User: The target is an Oberon-like PHD finger domain-containing protein from Solanum, possibly just one domain of it.

Target sequence: MCLVCLNFDCANNTCSWVGCDACLHWCHAVCGICRNLIKSGPSLKGPSGVTEMQFYYLGFGHASEMFGFVKDVFMSCAKEWGEETLMKELDYDQKIFQGGEDLKGKELHVKADVLHTKLVTKMISPSDASDFIFQR

Starting minibinder: PSKMRRLLEKAEEWLREPLSPATRKALRAVFKRTALRLLRRGDFAEFAGASADEVIARIRAAVGEDDDDDPEFDAELERLVRERLQ

Folding the sequences together gives this model.
Amino acid sequence: MCLVCLNFDCANNTCSWVGCDACLHWCHAVCGICRNLIKSGPSLKGPSGVTEMQFYYLGFGHASEMFGFVKDVFMSCAKEWGEETLMKELDYDQKIFQGGEDLKGKELHVKADVLHTKLVTKMISPSDASDFIFQR
Amino acid sequence: PSKMRRLLEKAEEWLREPLSPATRKALRAVFKRTALRLLRRGDFAEFAGASADEVIARIRAAVGEDDDDDPEFDAELERLVRERLQ
Repeated sequence: MCLVCLNFDCANNTCSWVGCDACLHWCHAVCGICRNLIKSGPSLKGPSGVTEMQFYYLGFGHASEMFGFVKDVFMSCAKEWGEETLMKELDYDQKIFQGGEDLKGKELHVKADVLHTKLVTKMISPSDASDFIFQR
Repeated sequence: PSKMRRLLEKAEEWLREPLSPATRKALRAVFKRTALRLLRRGDFAEFAGASADEVIARIRAAVGEDDDDDPEFDAELERLVRERLQ
């Protein structure tokens, strides 16, 4: 159940989740954006002095890594998304990874933003967009 | 209670709910990721006294019967459980 809206199904018909595997609490990506639960902070795994975008739930007072979580859910689900859903998911991905300094998060932000624009302007198929986001 | 027990309880809740197919698939991805990470960290307390086959069956039951084939998850689950409970 989403921490924010207290529903399982997202009202926006998106299925992206973010959260904390250590606390076993998760929310919809859109709900995390709306409640400002996605913040930049010191990279949890690496290098010192580099920030990354993180999930932060005030009730627990610690940050959670977000890149691997978002990637795993996307890779499991994206093949079955229609074009409208994929456009929303790419828009959320570019938003939640905006502002971090880590290479993987910056790459995902740029790719999600570019692929969202190409999908909206009909320059790429949904299948190609979902295939390319985590490839070089 | 252990984090593995809490995760399994959440998965039972998810199985009872009339979820959309997209939500069910996303929460399965969350469950699979979290279960493997807990097993890698040695969270086996919920399974005290159980055989490897019983543990694997219990985790697979929490995923649900209508899941697509996921040989990568299946192989990693088998590896982690059998290496620990041999």

Model: Every structure and binding outcome here is computed rather than measured.

User: Summarise the predicted effect on binding of three binder swaps: E to R at position 17, A to Q at 22 and T to S at 34.

Model: Enhanced binding is predicted, and this mutant becomes the incumbent. Loop residue R17 still lies against target F8, and Q22, in helix 2, against target C15. Further along that helix, the smaller S34 keeps the hydrogen bond to target D21 but lets go of target W26. Binder L7, W14 and V30 gain nonpolar contacts while some others lapse. No single swap can take the credit.

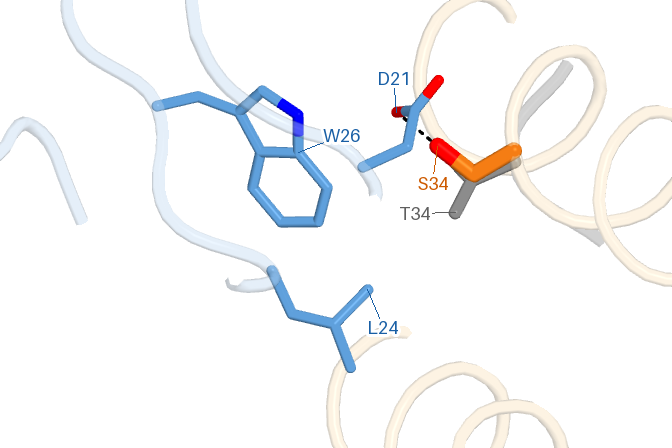
T to S at position 34 near target D21, L24 and W26, with the old side chain gray, the new one orange and target residues blue. Throughout, dashed lines are the polar contacts of just the one model drawn; the description keeps to bonds found in a majority of the models.

User: Are V to F at position 30 and S to A at 34 a help, a hindrance or neither?

Model: A large hindrance, as predicted. V30 nestles among target W17, W26 and F69, whereas the bulkier F30 trades W26 for V73. A34 has no hydroxyl to bond with target D21. Crowding, the lost bond or both may be responsible.

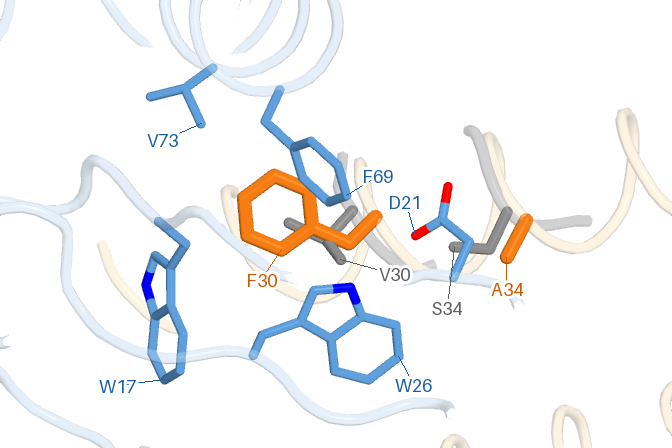
V to F at position 30 and S to A at 34, with target W17, D21, W26, F69 and V73.

User: If the binder carries K to E at position 3, L to R at 27 and V to I at 30, does binding get stronger?

Model: No, it is predicted to weaken. E3, in helix 1, gives up a faint contact with the target. R27 and I30 keep their neighbours and add target W26 and V73 respectively. However, R27 brings a charge against tryptophan rings where leucine offers a nonpolar surface, which may outweigh the extra contact.

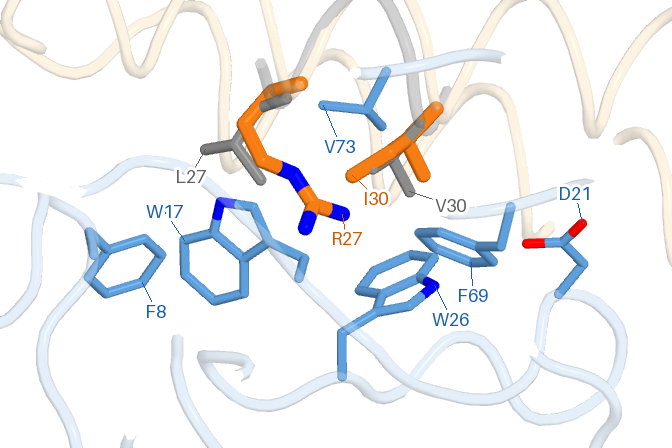
V to I at position 30 and L to R at 27, with target F8, W17, W26, F69 and V73.

User: Does the binder bind better with A to Q at position 26?

Model: No, worse in the prediction. A26, in helix 2, rests on target C15. Glutamine hydrogen-bonds to that residue's backbone and reaches target W17 and C77, but binder R37 loses its salt bridge to target E65. A longer side chain here may nudge the helix out of place.

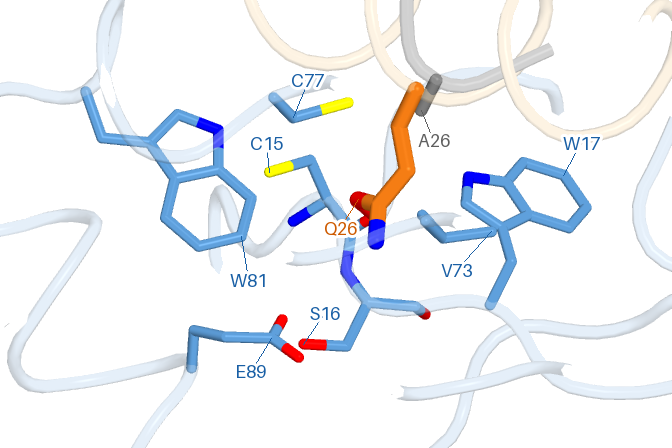
A to Q at position 26, with target C15, W17, V73 and C77.

User: Does a mutant with K to E at position 3, K to R at 25 and A to M at 26 retain less affinity than the incumbent?

Model: Yes, it is expected to retain less. E3 only grazes target L24, and R25 lacks lysine's salt bridge to target E80. M26 spreads over target C15, W17, V73 and C77, while binder A29 loses V73. This fits a preference for a small residue at 26, though the other swaps may contribute.

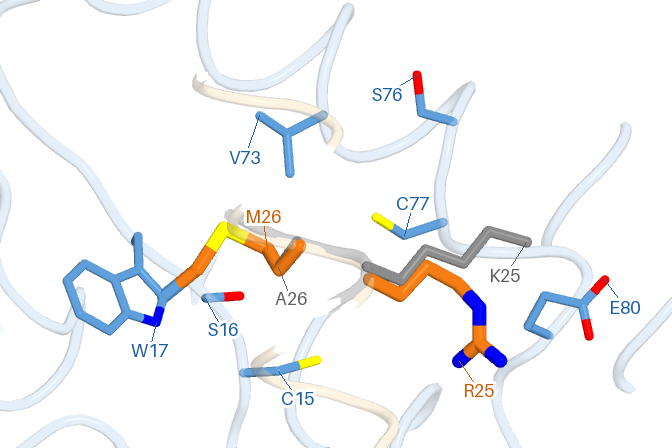
A to M at position 26 and K to R at 25, with target C15, W17, V73, C77 and E80.

User: Are R to Y at position 6 and R to Y at 17 tolerated without loss of affinity?

Model: No, much of the predicted affinity is lost. Y6, in helix 1, meets target L24 more fully than arginine does, and Y17 stays on target F8. Elsewhere, binder K10 loses its hydrogen bond to the target L24 backbone, and binder F31 leaves target W26. The rings may shift the fit, but their effects cannot be separated.

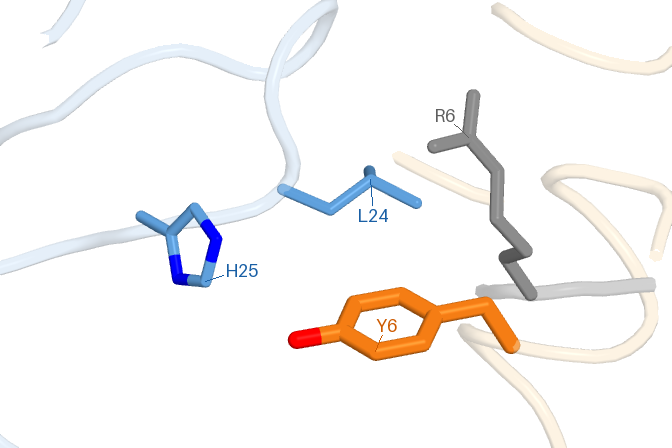
R to Y at position 6, with target L24 and H25.

User: Summarise what L to M at position 19, V to A at 30 and S to K at 34 do to binding.

Model: Predicted binding is greatly reduced, and the model cannot place the binder reliably, so the new contacts are unknown. In the incumbent, L19 touches target F8, V30 fills the aromatic patch and S34 bonds to target D21. Alanine may underfill that patch, and lysine may be too long for the serine's spot.

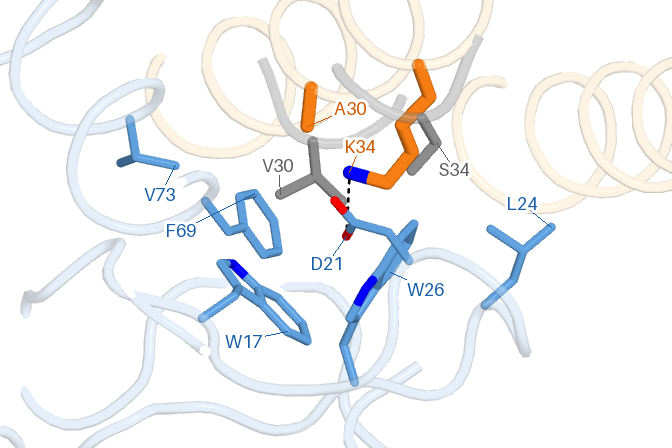
S to K at position 34 and V to A at 30, with target W17, D21, W26 and F69.

User: What is your verdict on L to P at position 7, K to R at 25 and R to P at 37?

Model: They are a large predicted hindrance. P7 still touches target L24, but R25 lacks the salt bridge to target E80, and P37 forfeits those to target D21 and E65. Both prolines also fall within helices, where their missing backbone NH tends to disrupt the fold.

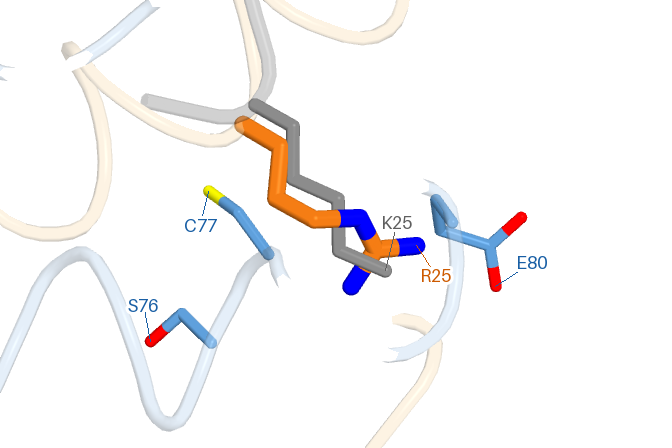
K to R at position 25, with target S76, C77 and E80.

User: Would T to R at position 23 and L to F at 27 strengthen binding?

Model: No, it is expected to weaken sharply. T23, early in helix 2, touches target F8 and hydrogen-bonds to target D9. R23 forms a salt bridge with D9 and bonds to target C10, N13 and T14, but leaves F8. F27 loses target W17, and binder W14 loses target M1 and W26. The new polar bonds apparently cannot replace the nonpolar packing.

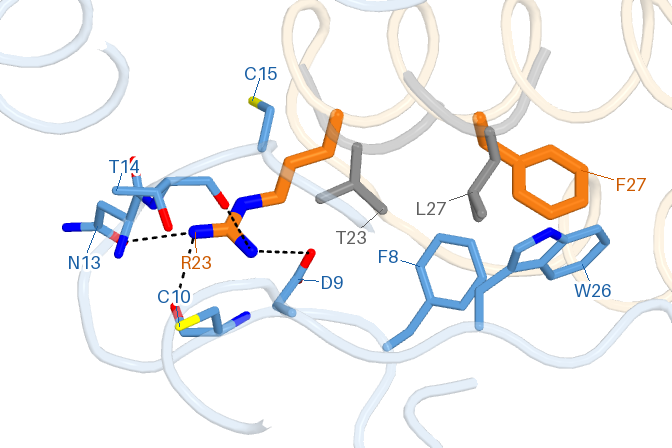
T to R at position 23 and L to F at 27, with target F8, D9, C10, N13, T14 and W26.

User: Does the binder do better with R to K at position 33?

Model: Yes, predicted binding is better, and this mutant is the new incumbent. R33, in helix 2, forms salt bridges with target D21, E65 and D72 and a hydrogen bond to the target G68 backbone. Lysine keeps only the D72 bridge while still lying along target G68 and F69. The contacts do not explain the gain, though the slimmer side chain may fit more easily.

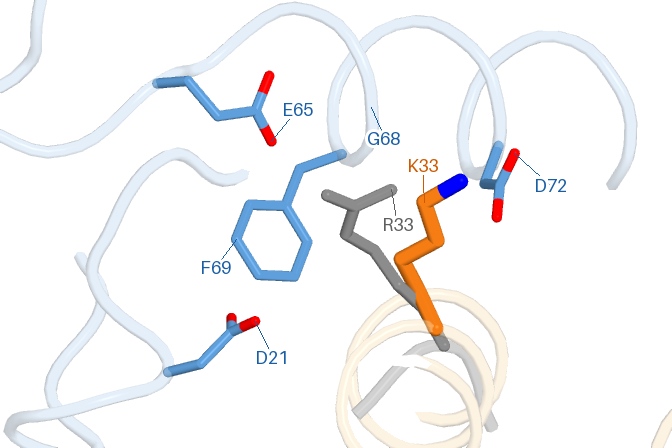
R to K at position 33, with target D21, E65, G68, F69 and D72.

User: With R to L at position 6 and L to I at 19, does the binder retain less affinity?

Model: No, it is predicted to hold more, and both swaps pass into the incumbent. L6 meets target L24 as arginine does, and I19 keeps the contact with target F8. Binder K3 gains a hydrogen bond to the target A22 backbone. Leucine is a plausible nonpolar match for L24, but either swap could be responsible.

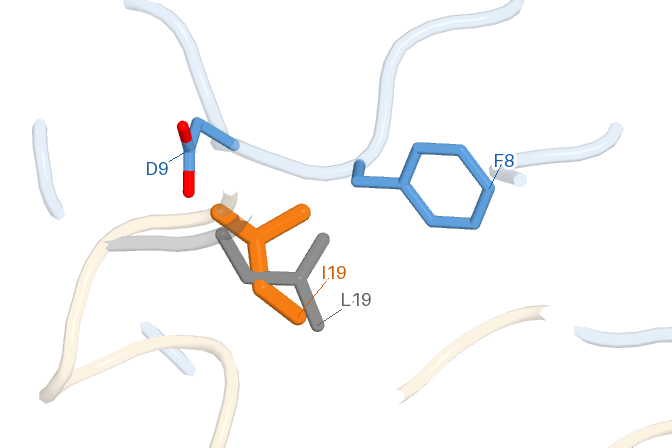
L to I at position 19, with target F8 and D9.

User: Is S to P at position 34 tolerated?

Model: No, predicted affinity falls steeply. In this incumbent, S34 only skims target D21, W26 and F69. Proline presses on D21, and binder K33 gains salt bridges, yet binder K3, L6 and A26 all lose contacts. Proline probably distorts helix 2, with effects across the interface.

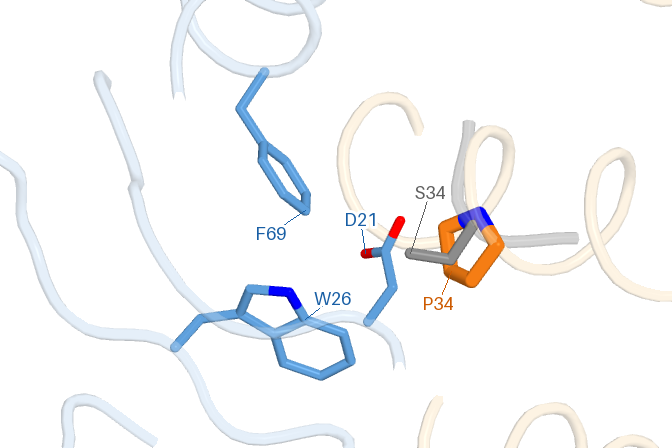
S to P at position 34, with target D21, W26 and F69.

User: Summarise the consequence of V to T at position 30.

Model: Reduced binding is predicted. Threonine stays against target W26 and F69 but loses target W17. It is shaped much like valine, with a hydroxyl replacing a methyl, so the result suggests this aromatic patch prefers a fully nonpolar partner.

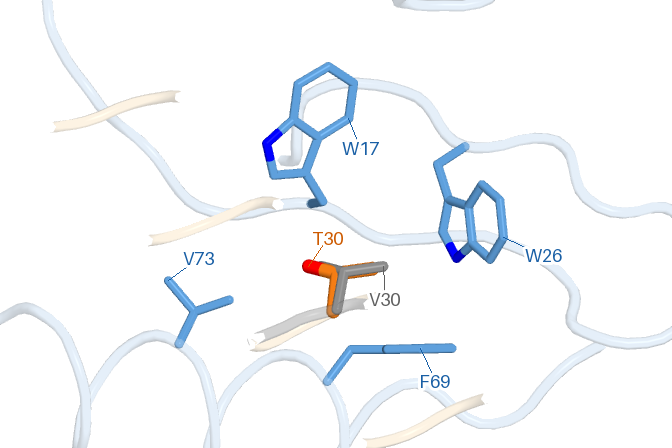
V to T at position 30, with target W17, W26, F69 and V73.

User: Is S to A at position 20 a help, a hindrance or neither?

Model: Neither, really, in the prediction, so the incumbent keeps serine. This loop residue hydrogen-bonds to target D9 through both side chain and backbone. Alanine preserves the backbone bond, which suggests the hydroxyl is dispensable.

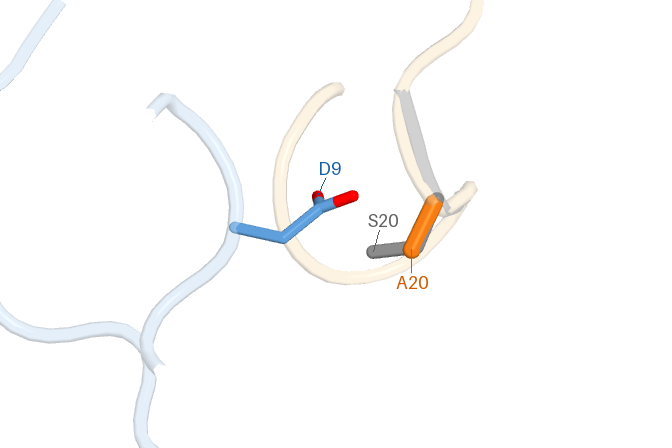
S to A at position 20, with target D9.

User: If the binder carries L to I at position 7 and R to H at 41, does binding get stronger?

Model: No, the model has it weakening. I7 keeps target L24 and adds W26, but binder K10 loses its bond to the L24 backbone. H41, in helix 2, drops arginine's marginal contact with target D21 and is usually uncharged. Either change may matter.

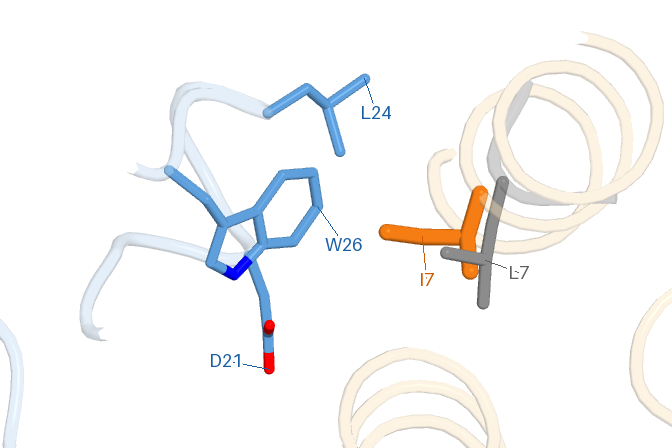
L to I at position 7, with target D21, L24 and W26.

User: Is binding better with R to K at position 41?

Model: No, it is predicted to be worse. Lysine keeps the charge but, like histidine, makes no lasting contact with the target. Arginine's longer reach toward target D21 may help, although so faint a contact is a thin explanation.

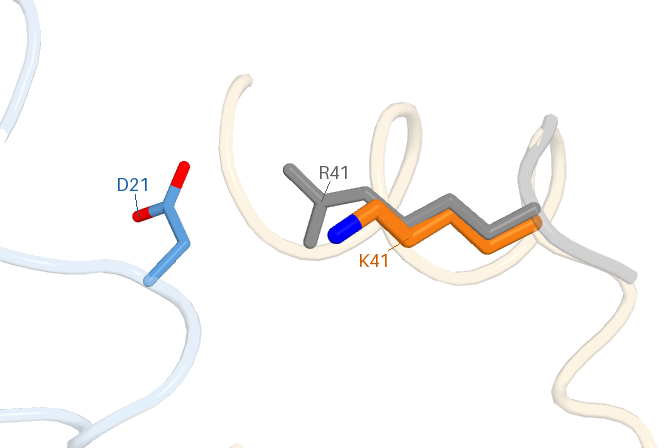
R to K at position 41, with target D21.

User: Do R to K at position 17, L to K at 27 and F to Y at 31 leave less affinity than the incumbent has?

Model: Yes, less is predicted. K17, K27 and Y31 keep their contacts with target F8, W17 and W26 respectively, but binder W14 loses W26 and binder T23 loses F8. A charge at 27 and a hydroxyl at 31 may suit this nonpolar surface poorly, though neither is tested alone.

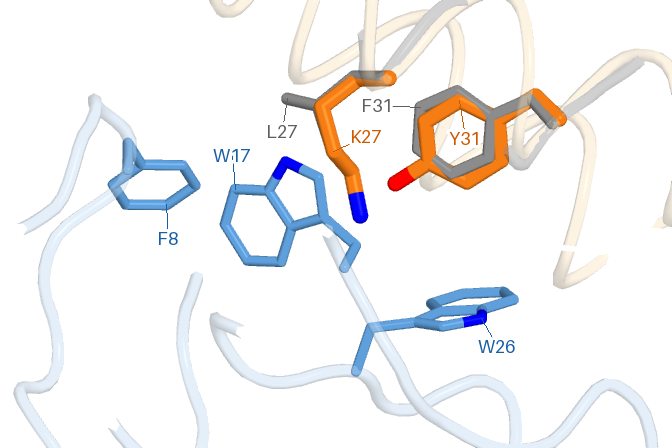
L to K at position 27 and F to Y at 31, with target F8, W17 and W26.

User: Is L to F at position 6 tolerated without loss of affinity?

Model: No, predicted affinity is lost. Both side chains rest on target L24. Binder L7 gains target W26, while binder R37 loses some contact with target E65. These shifts explain little, but together with the tyrosine mutant the result hints that a ring fits poorly here.

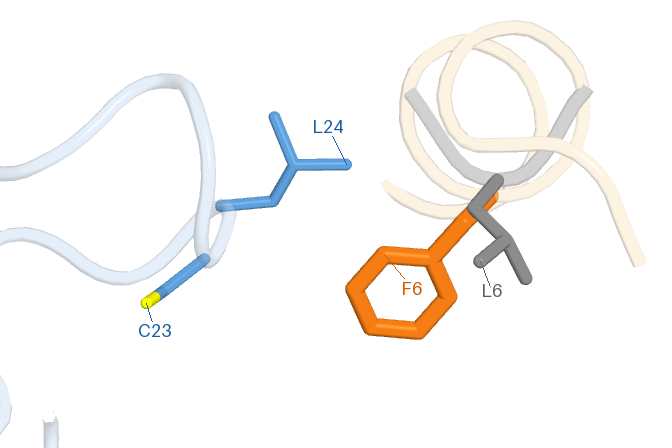
L to F at position 6, with target C23 and L24.

User: Which design is best overall?

Model: The incumbent, which is predicted to bind far better than the start and has a confidently modelled interface. It carries R to L at position 6, E to R at 17, L to I at 19, A to Q at 22, R to K at 33 and T to S at 34.

Final sequence: PSKMRLLLEKAEEWLRRPISPQTRKALRAVFKKSALRLLRRGDFAEFAGASADEVIARIRAAVGEDDDDDPEFDAELERLVRERLQ

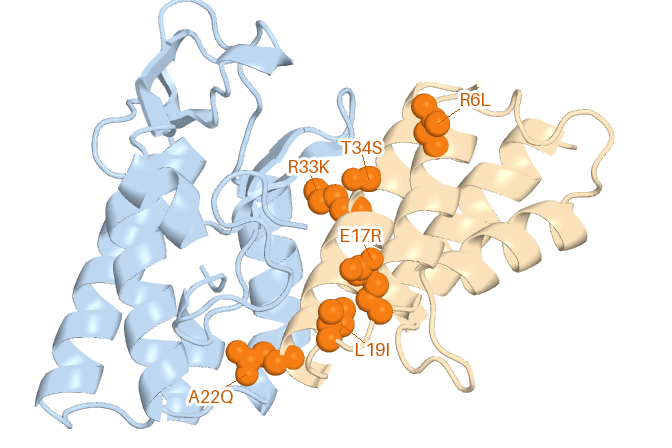
The final complex, with the target pale blue, the binder pale orange and side chains that differ from the start as orange spheres.

User: What does this target want from a binder?

Model: The predictions favor nonpolar side chains against its aromatic surface: binder W14 and I19 at target F8, and binder L27, V30 and F31 across target W17, W26 and F69. They also favor leucines at 6 and 7 beside target L24, and small residues at 26 and 34.

Around that core, the best design bonds to target D9 through T23 and the backbone at 20, and to the target backbone through K3, K10 and Q22. It pairs binder K25 with target E80, K33 with D72, and R37 with D21 and E65. Lysine is favored over arginine at 33, and the reverse at 41.

The predictions argue against helix prolines, a polar residue at 30 and, less surely, longer side chains at 26, rings at 6, charge at 27 or bulk at 30. Extra contacts alone are no guide, since several mutants add them and still lose predicted affinity.